# Antibody Fv design against a YdbS-like PH domain-containing protein

The target was a YdbS-like PH domain-containing protein from Bacteroidota.

Target sequence: MKKYTASRLSEGNRIFPCEILMDDLAVTLKLPGFLNGKETTIPMNRISSVDIETPLVGYSTIIIETTGEGAIIAHGFTKAEVSEMKTTLLSKILKS

Starting Fv, numbered sequentially along each chain: VH: EVQLQQSGPELVKPGASVKISCKASGYTDDDNYFNWMKQSPEKSLEWIGEIDAENGETTDNQKFKAKATLTVDKSSSTAYMQLKSLTSEDSAVYYCARDSFAYWGQGTSVTVSS VL: DIVLTQSPASLAVSLGQRATISCRASESLANPNYNNLQWYQQKPGQPPKVLIYAATRLNSGVPARFSGSGSGTDFSLNIHPVEEDDIAMYFCQQYFKLPFTFGGGTKLEIK

Predicted structure:
Amino acid sequence: MKKYTASRLSEGNRIFPCEILMDDLAVTLKLPGFLNGKETTIPMNRISSVDIETPLVGYSTIIIETTGEGAIIAHGFTKAEVSEMKTTLLSKILKS
Amino acid sequence: EVQLQQSGPELVKPGASVKISCKASGYTDDDNYFNWMKQSPEKSLEWIGEIDAENGETTDNQKFKAKATLTVDKSSSTAYMQLKSLTSEDSAVYYCARDSFAYWGQGTSVTVSS
Amino acid sequence: DIVLTQSPASLAVSLGQRATISCRASESLANPNYNNLQWYQQKPGQPPKVLIYAATRLNSGVPARFSGSGSGTDFSLNIHPVEEDDIAMYFCQQYFKLPFTFGGGTKLEIK
């Protein structure tokens, strides 16, 4: 299981930083809250594309689309983090 | 239950300094940040800054950087805010808050009288 | 700094009526996952209490007659039906970027 936590320095993550979790079966976006968080999980076999946005200045975004309903869009990671996430996901998708 | 207990009211002269304490008790979430707010007599609220209770790192509102100094004593779960070079414009109620502003202290009234 | 403009500054409603408080941000408070806005209630002599977070999510223990709506730059707090216990000041606060800023407040009274 790999875990990536958005930087509290990035916009929109100061209080409730989002998290990306990956294992061999799925990728999960965790959105914390006061008592209850929200999780969105996409099985590897349902992922249709993985994209990253890496601006020259500031934090990067990962975009994970599904073959069905839903998507994961998560901002607040370094360029290195989103690149690693993309490489890892594409590898796990090929194995599923 | 998490509680934040602030130090008592302060009546001080212009030019003096005051140090307000905020002690956390009970269980808290993973959020270790103390936030400080000023509420002026007209009831407006301003964020002063925050301090990480684990490592003492601060993030300050630039407006208050010369006025307020934030510190923390990790062993006692107590945050401090020192206000210096006080003027009548610093008369306000000051609050600490934790856990994404879910828990607030009772407030500390500071009155600067000439 | 993001400026939050609340309106009205003061509001008087009859018991059982609807109260609506507006908060307008000088720039968008949205990231992909949230609108980064909280609503607070503050009764006289007390600290603020969180009513709504993420613009629309009701905090635990808050009565369902409170609701939040809006996105981007325009947000509303709705109280229906208004009860006597709702006499208070109400504030919006953004946590999208530093420094965190608050609206000027709205005083709710029962007429």
């Amino acid at each position: 299981m790999k875990k990536y936590t958005a930087s509290r320095l990035s916009e929109g993550n100061r209080i409730f930083p989002c998290e990306i979790l990956m294992d061999d079966l799925a990728v999960t976006l965790k959105l914390p809250g006061f008592l209850n968080g929200k999780e969105t999980t996409i099985p590897m076999n349902r992922i249709s594309s993985v994209d990253i946005e890496t601006p020259l200045v500031g934090y990067s975004t990962i975009i994970i689309e599904t073959t069905g309903e839903g998507a994961i869009i998560a901002h607040g990671f370094t360029k290195a983090e989103v690149s690693e996430m993309k490489t890892t996901l594409l590898s796990k998708i090929l194995k599923s | 239950e998490v509680q934040l207990q602030q130090s008592g009211p302060e009546l001080v002269k212009p030019g003096a300094s005051v140090k307000i304490s905020c002690k956390a008790s009970g269980y808290t979430d993973d959020d270790n940040y103390f936030n400080w707010m000023k509420q002026s007599p007209e009831k407006s609220l301003e964020w002063i800054g925050e301090i990480d209770a684990e490592n003492g790192e601060t993030t300050d509102n630039q407006k208050f950087k010369a006025k307020a100094t934030l510190t923390v004593d990790k062993s006692s779960s107590t945050a401090y805010m020192q206000l210096k070079s006080l003027t009548s414009e610093d008369s306000a109620v000051y609050y600490c808050a934790r856990d994404s502003f879910a828990y607030w202290g009772q407030g500390t009234s500071v009155t600067v009288s000439s | 700094d993001i400026v939050l403009t609340q309106s009205p500054a003061s509001l008087a409603v009859s018991l059982g009526q609807r109260a609506t408080i507006s908060c307008r941000a000088s720039e968008s408070l949205a990231n992909p996952n949230y609108n980064n806005l909280q609503w607070y209630q503050q009764k006289p002599g007390q600290p603020p209490k969180v009513l709504i977070y993420a613009a629309t999510r009701l905090n635990s223990g808050v009565p369902a007659r409170f609701s939040g709506s809006g996105s981007g730059t325009d947000f509303s707090l709705n109280i229906h039906p208004v009860e006597e216990d709702d006499i208070a000041m109400y504030f919006c606060q953004q946590y999208f970027k530093l420094p965190f800023t608050f609206g000027g407040g709205t005083k709710l009274e029962i007429k």

Every structure here was computed, and every statement about binding is a prediction drawn from those models, not a measurement.

Variant 1. With VH serine 100 to leucine, VL tyrosine 34 to isoleucine and VL serine 60 to asparagine, predicted binding was weaker. In the starting design, VH Ser100 had nestled against target Ile15, Phe16 and Phe34, VL Tyr34 against target Phe16, and VL Ser60 against target Leu35. The variant could not be placed reliably, so crowding by the leucine was only one possible cause.

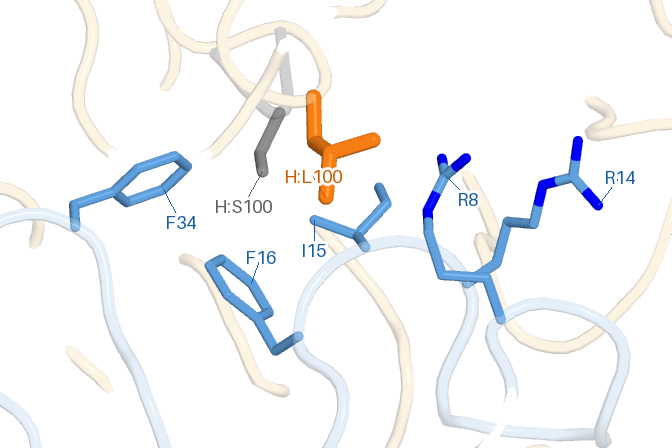
VH serine 100 to leucine, overlaid on the parent pose near target Ile15, Phe16 and Phe34, with the old side chain gray, the new one orange and target residues blue. Here and below, any dashes link polar atoms that lie close in one sampled model; the description keeps to bonds found in a majority of the models.

Variant 2. VH tyrosine 33 to lysine and VL phenylalanine 96 to leucine lowered predicted affinity. VH Tyr33 had rested on target Arg8, while VL Phe96 had covered target Glu11 and Gly12, with a backbone hydrogen bond to the latter. No dependable pose emerged, but a lysine beside Arg8 may have brought like charges together.

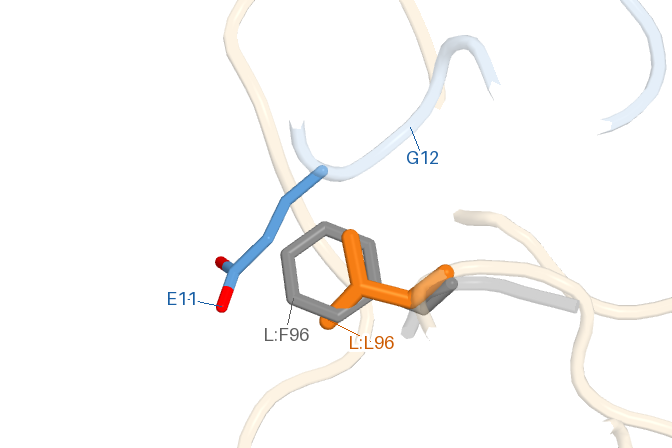
VL phenylalanine 96 to leucine, with target Glu11 and Gly12.

Variant 3. Pairing VL asparagine 31 to tyrosine with VL asparagine 33 to tyrosine gave weaker predicted binding. In CDR-L1, Asn31 had hydrogen-bonded to the backbone of target Gly12, and Asn33 had touched target Leu31. The rings may have been too bulky for this close approach, though the modelled complex was too uncertain to tell.

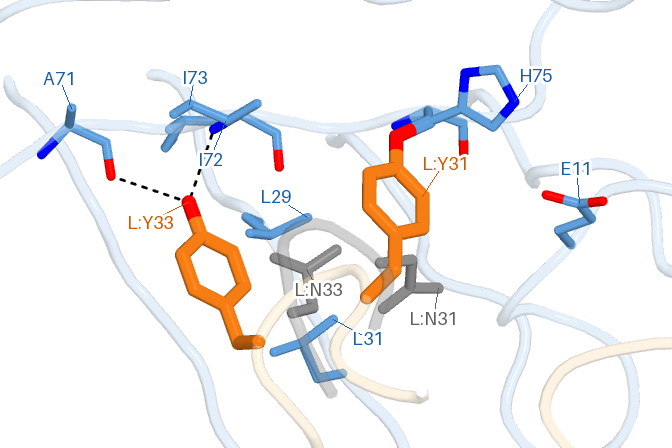
VL asparagine 31 to tyrosine and asparagine 33 to tyrosine, near target Glu11, Leu31, Ile73 and His75.

Variant 4. Predicted affinity fell with VL asparagine 33 to tryptophan and VL asparagine 36 to aspartate. The asparagines had lain against target Leu31 and Gly12, respectively. Their replacements lacked a trustworthy pose, leaving both the bulky indole and a new charge beside the target's Gly12 loop as possible liabilities.

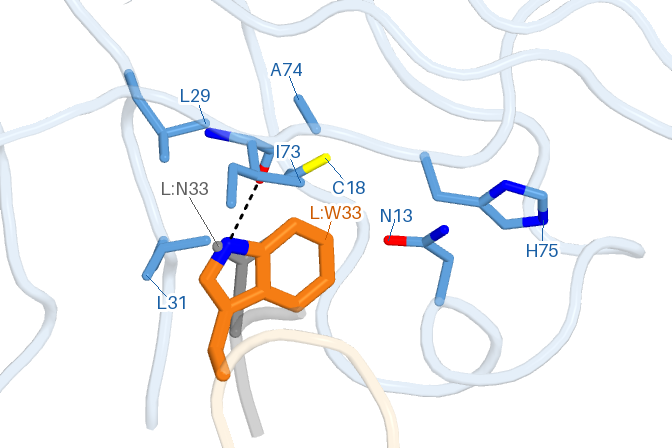
VL asparagine 33 to tryptophan, near target Leu29, Leu31, Ile73 and His75.

Variant 5. VH threonine 59 to glutamate, VL tyrosine 34 to phenylalanine and VL asparagine 36 to leucine together weakened predicted binding. VH Thr59 had hydrogen-bonded to target Arg14, and the VL residues had met target Phe16 and Gly12. Glutamate could in principle pair with the arginine, but the new contacts were unresolved and the loss went unexplained.

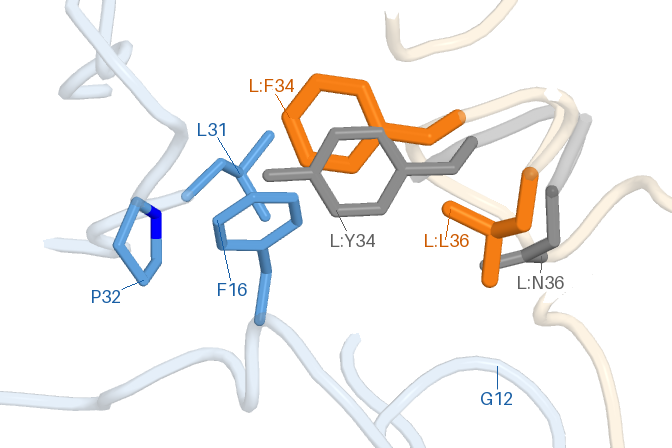
VL tyrosine 34 to phenylalanine and asparagine 36 to leucine, with target Gly12, Phe16, Leu31 and Pro32.

Variant 6. After VH glutamate 50 to aspartate and VL tyrosine 95 to arginine, predicted affinity fell sharply. VH Glu50 had formed salt bridges with target Arg8 and Arg14, and VL Tyr95 had leaned on target Ile15 and Phe16. No convincing pose remained. Aspartate may have been too short to reach the arginines, and arginine was probably ill suited to a hydrophobic patch.

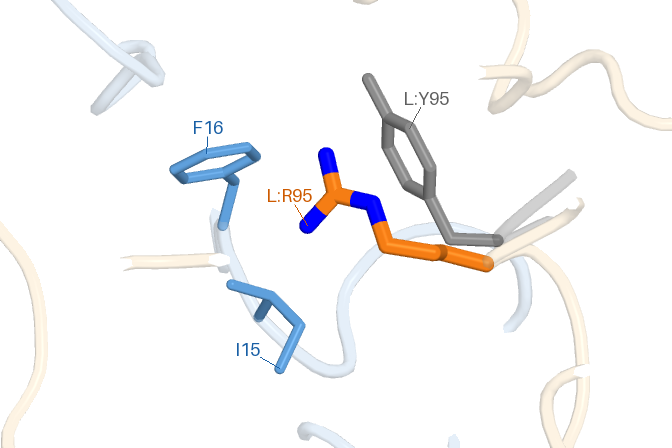
VL tyrosine 95 to arginine, with target Ile15 and Phe16.

Variant 7. With VH alanine 102 to leucine, VL arginine 57 to glutamate and VL tyrosine 95 to histidine, predicted binding was stronger, and this became the parent sequence. VL Arg57 had only grazed the like-charged target Lys38, whereas Glu57 formed a salt bridge with it. VH Leu102 offered target Phe34 a larger nonpolar side chain, and VL His95 kept a ring against target Ile15 and Phe16. Elsewhere, VH Ser100 gained a hydrogen bond to the target Ile15 backbone, and VL Leu98 left target Arg14. The charge reversal plausibly helped, but was not tested alone.

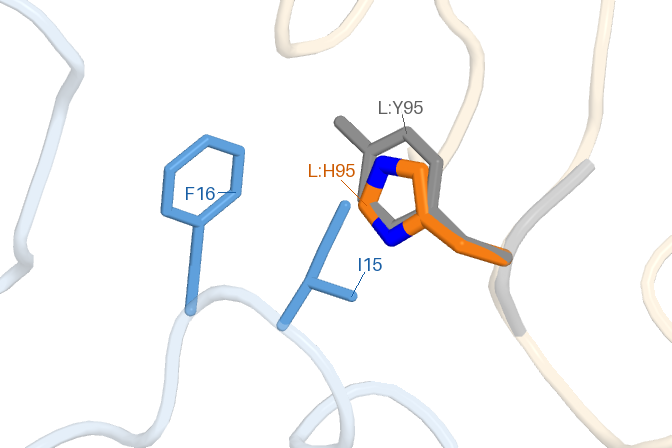
VL tyrosine 95 to histidine, with target Ile15 and Phe16.

Variant 8. Combining VH glutamate 50 to methionine, VH phenylalanine 101 to leucine and VL phenylalanine 100 to isoleucine made predicted binding much weaker. Methionine could not supply the charge that had engaged target Arg8 and Arg14. Both phenylalanines had touched target Ile15, and the VL ring had also met Arg14. With the pose in doubt, the lost salt bridges were a likely but unproven cause.

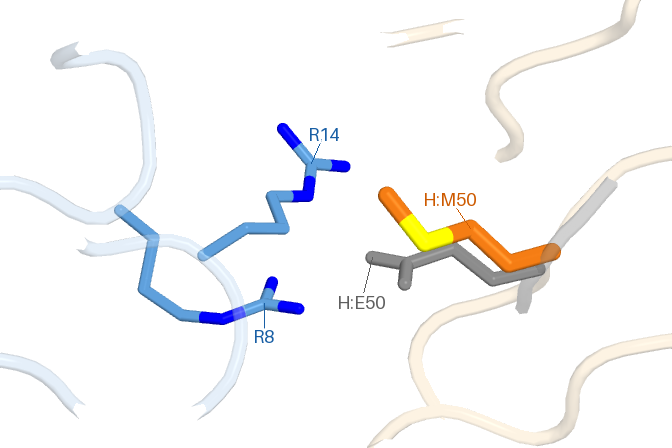
VH glutamate 50 to methionine, overlaid on the parent pose beside target Arg8 and Arg14.

Variant 9. VL asparagine 59 to glutamate and VL phenylalanine 96 to leucine brought a fall in predicted affinity. Leu96 kept the backbone hydrogen bond to target Gly12 and still touched Glu11, but no longer covered the glycine. Glu59 stayed against target Phe34, perhaps an unfavorable neighbor for a charge, while VL Val50 lost that ring. New contacts from VL Lys97 to target Glu11 and VL Leu98 to target Arg14 evidently did not compensate.

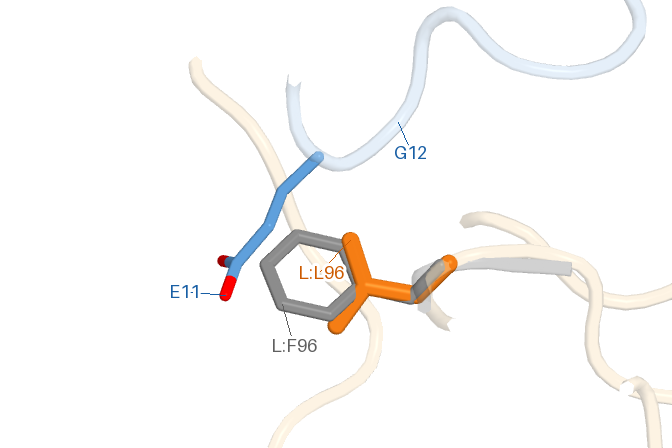
VL phenylalanine 96 to leucine, with target Glu11 and Gly12.

Variant 10. With VH alanine 53 to serine and VL phenylalanine 96 to tyrosine, predicted binding was essentially unchanged, and the parent sequence stayed. Neither residue at VH 53 engaged the target consistently. VL Tyr96 preserved the ring's contacts and added a hydrogen bond to target Glu11, which may have been worth little in competition with water.

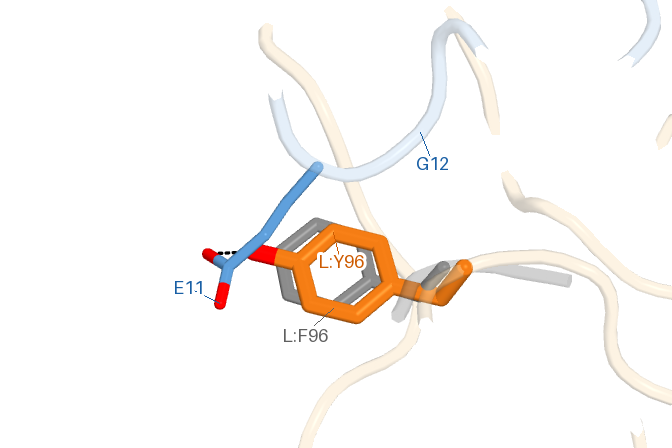
VL phenylalanine 96 to tyrosine, with target Glu11 and Gly12.

Variant 11. Predicted binding was weaker with VH tyrosine 33 to asparagine, VH threonine 59 to serine and VL phenylalanine 96 to isoleucine. VH Asn33 gave up the tyrosine's packing and hydrogen bond with target Arg8, and VH Glu50 lost its salt bridge there, suggesting that the ring had helped position the arginine. VH Ser59 only brushed target Arg14, losing the threonine's hydrogen bond, although VL Leu98 regained contact. VL Ile96 kept its backbone bond but left target Gly12 uncovered.

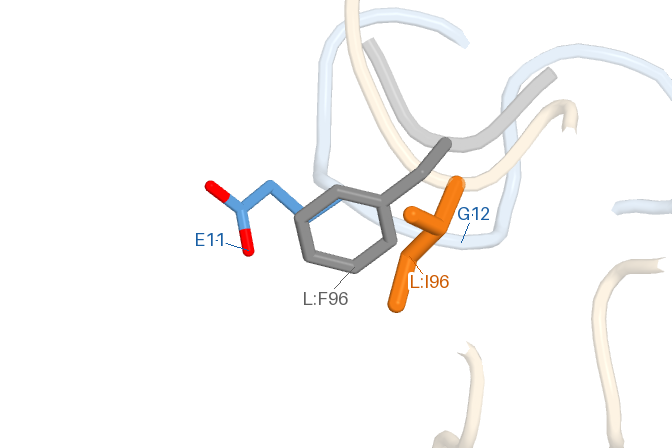
VL phenylalanine 96 to isoleucine, with target Glu11 and Gly12.

Variant 12. VL phenylalanine 96 to tyrosine and VL phenylalanine 100 to leucine raised predicted affinity, and both passed into the parent sequence. Tyr96 again hydrogen-bonded to target Glu11. Leu100 largely withdrew from target Arg14 and Ile15, and VL Leu98 settled against Arg14. VL Pro32 lost target His75, and VL His95 lost target Phe16. Since the tyrosine had brought no gain in variant 10, Leu100 or the pairing probably mattered, though the contacts did not show why.

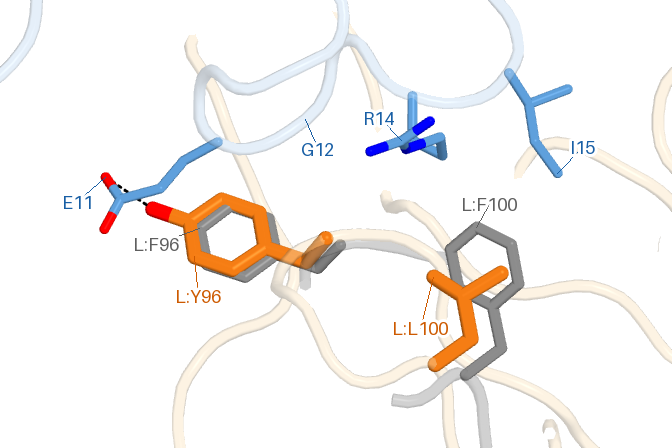
VL phenylalanine 96 to tyrosine and phenylalanine 100 to leucine, with target Glu11, Gly12, Arg14 and Ile15.

Variant 13. VH aspartate 99 to glutamate and VL tyrosine 34 to proline left predicted binding weaker. VH 99 stayed marginal to target Phe34. VL Tyr34 had spanned target Phe16 and Leu31 and hydrogen-bonded to the target Pro32 backbone, whereas proline scarcely reached Leu31. VL Asn31 and Asn33 also lost their bonds to the target backbone at Gly12 and Ile73, and Asn33 left target Leu31. This suggested a disturbed CDR-L1, despite a new bond from VL Tyr53 to the target Leu35 backbone.

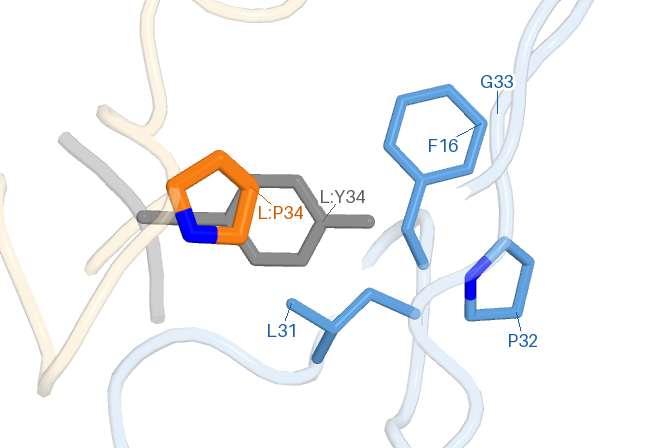
VL tyrosine 34 to proline, with target Phe16, Leu31, Pro32 and Gly33.

Variant 14. Predicted affinity fell steeply with VL tyrosine 34 to valine, VL glutamine 38 to leucine and VL tyrosine 96 to asparagine. Val34 retained only a faint touch on target Leu31, and Asn96 only the backbone bond to target Gly12. Leu38 met target Phe34 as glutamine had, while VL Asn31 moved its hydrogen bond from the target Gly12 backbone to that of Glu11. Losing the packing of both rings was the likeliest explanation.

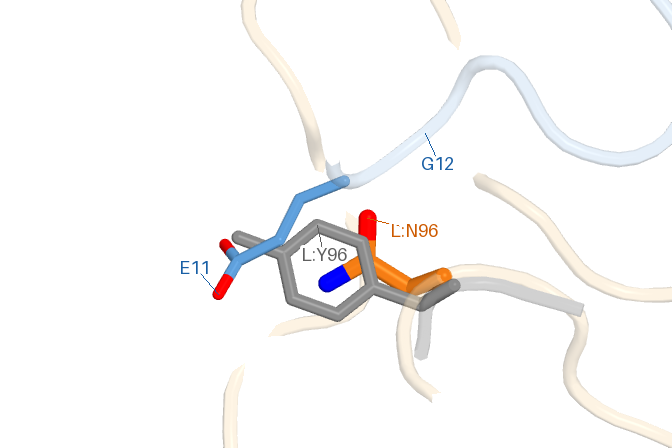
VL tyrosine 96 to asparagine, with target Glu11 and Gly12.

Variant 15. With VH tyrosine 33 to isoleucine and VH glutamate 50 to histidine, predicted binding was far weaker. The mutations removed the ring on target Arg8 and the acid bridging target Arg8 and Arg14. The variant had no credible pose, as with the other VH Glu50 replacements, which suggested that the charge and reach of glutamate both mattered.

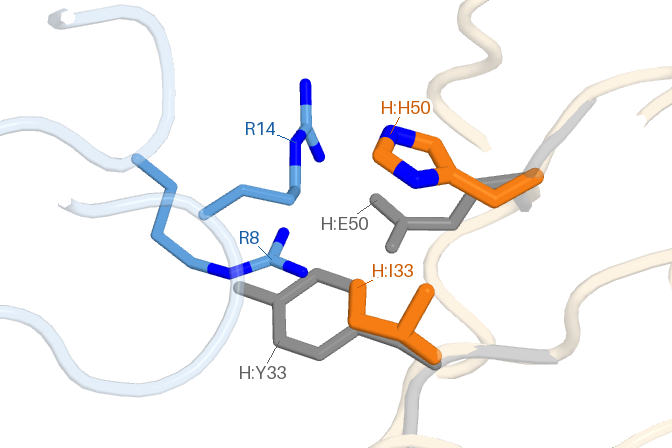
VH glutamate 50 to histidine and tyrosine 33 to isoleucine, overlaid on the parent pose beside target Arg8 and Arg14.

Variant 16. After VH serine 100 to glycine and VL asparagine 36 to alanine, predicted affinity rose sharply, making this the parent sequence. Both residues receded from the target, VH Gly100 from Ile15 and Phe34 and VL Ala36 from Gly12. VL Tyr34 left target Leu31 and Pro32 and hydrogen-bonded to the Gly12 backbone, VL Asn31 shifted its bond from there to the Glu11 backbone, and VL Pro32 regained target His75. The smaller residues may have let the loops seat better, consistent with the losses when variants 1 and 5 placed leucine at these positions.

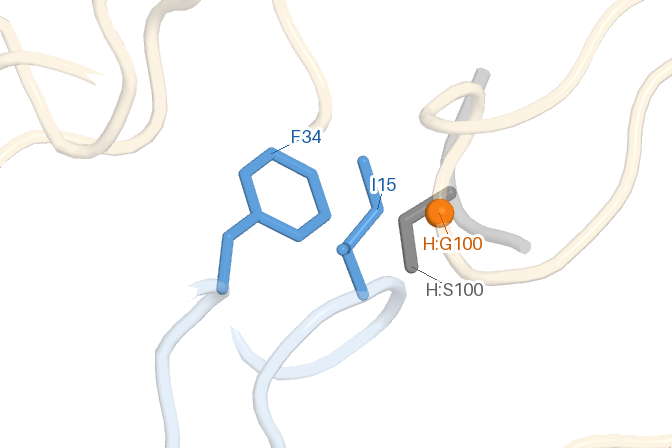
VH serine 100 to glycine, with target Ile15 and Phe34.

Variant 17. VL asparagine 33 to glycine, VL tyrosine 96 to phenylalanine and VL leucine 98 to phenylalanine made predicted binding much weaker. Asn33 had touched target Leu31 and hydrogen-bonded to the Ile73 backbone, Tyr96 had lain on target Glu11, and Leu98 on target Arg14. The new arrangement was uncertain. Because earlier parents had tolerated Phe96, the missing amide or crowding at Arg14 seemed more likely causes.

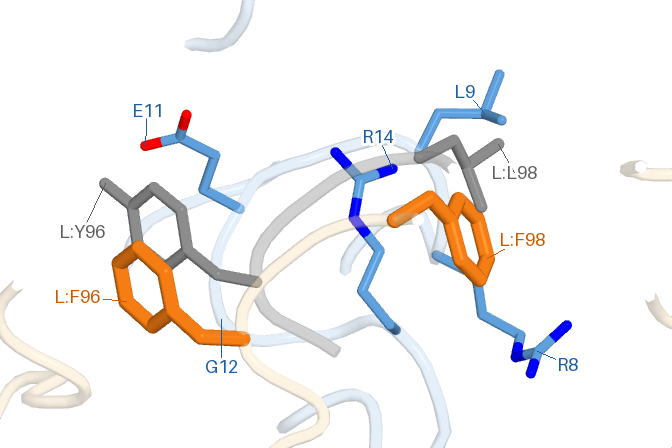
VL tyrosine 96 to phenylalanine and leucine 98 to phenylalanine, near target Arg8, Glu11, Gly12 and Arg14.

Variant 18. With VH tyrosine 33 to phenylalanine, VL tyrosine 53 to isoleucine and VL tyrosine 96 to leucine, predicted affinity fell a long way. VH Phe33 still rested on target Arg8. The framework residue VL Tyr53 had covered target Phe16, Gly33 and Phe34 and bonded to the Leu35 backbone, but isoleucine reached only Phe16. VL Leu96 lost target Glu11, VH Leu102 lost target Phe34, and VL Pro32 lost target His75. This thinner packing probably outweighed a new contact between VL Ala54 and target Phe34.

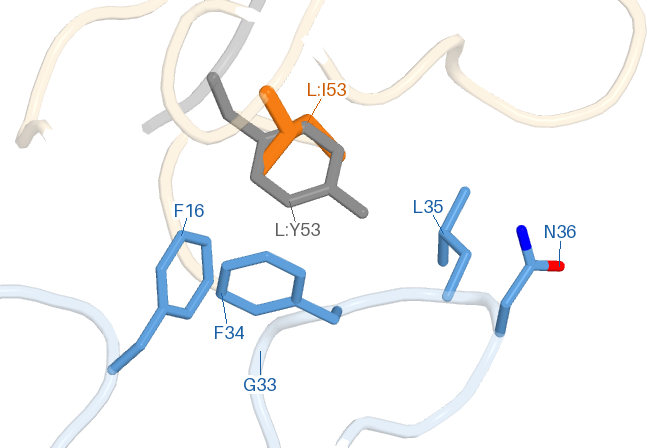
VL tyrosine 53 to isoleucine, with target Phe16, Gly33, Phe34 and Leu35.

Variant 16 was the best design, with a confidently modelled interface and much stronger predicted binding than the start. It carried VH Gly100 and Leu102, and VL Ala36, Glu57, His95, Tyr96 and Leu100.

Final Fv: VH: EVQLQQSGPELVKPGASVKISCKASGYTDDDNYFNWMKQSPEKSLEWIGEIDAENGETTDNQKFKAKATLTVDKSSSTAYMQLKSLTSEDSAVYYCARDGFLYWGQGTSVTVSS VL: DIVLTQSPASLAVSLGQRATISCRASESLANPNYNALQWYQQKPGQPPKVLIYAATELNSGVPARFSGSGSGTDFSLNIHPVEEDDIAMYFCQQHYKLPLTFGGGTKLEIK

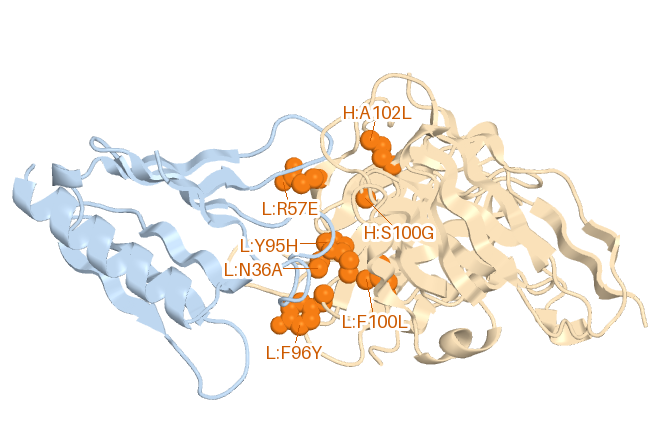
The whole final complex, with the target pale blue, the binder pale orange and side chains that differ from the start as orange spheres.

Because mutations always came in groups, the preferences that follow are inferences. The predictions favored acids facing the target's basic residues: VH Glu50 at Arg8 and Arg14, supported by a ring at VH 33, VH Thr59 and VL Leu98, and VL Glu57 at Lys38. At the hydrophobic patch of target Ile15, Phe16 and Phe34, they favored rings and nonpolar side chains, namely VH Phe101 and Leu102 and VL Tyr34, Tyr53 and His95. The target's Glu11 and Gly12 loop was best met by an aromatic residue at VL 96 and by hydrogen bonds to its backbone from VL Asn31 and Tyr34. VL Asn33 suited the strand residues Leu31 and Ile73 of the target.

The predictions also favored leaving room, with glycine at VH 100, alanine at VL 36 and leucine at VL 100, even though these made little direct contact. They weighed against shortening or neutralizing VH Glu50, replacing VL Tyr34 or Tyr53, and using a nonaromatic residue at VH 33 or VL 96. Bulky residues at VH 100 or VL 31, 33 and 36 were likewise disfavored, as was arginine against the target's hydrophobic patch.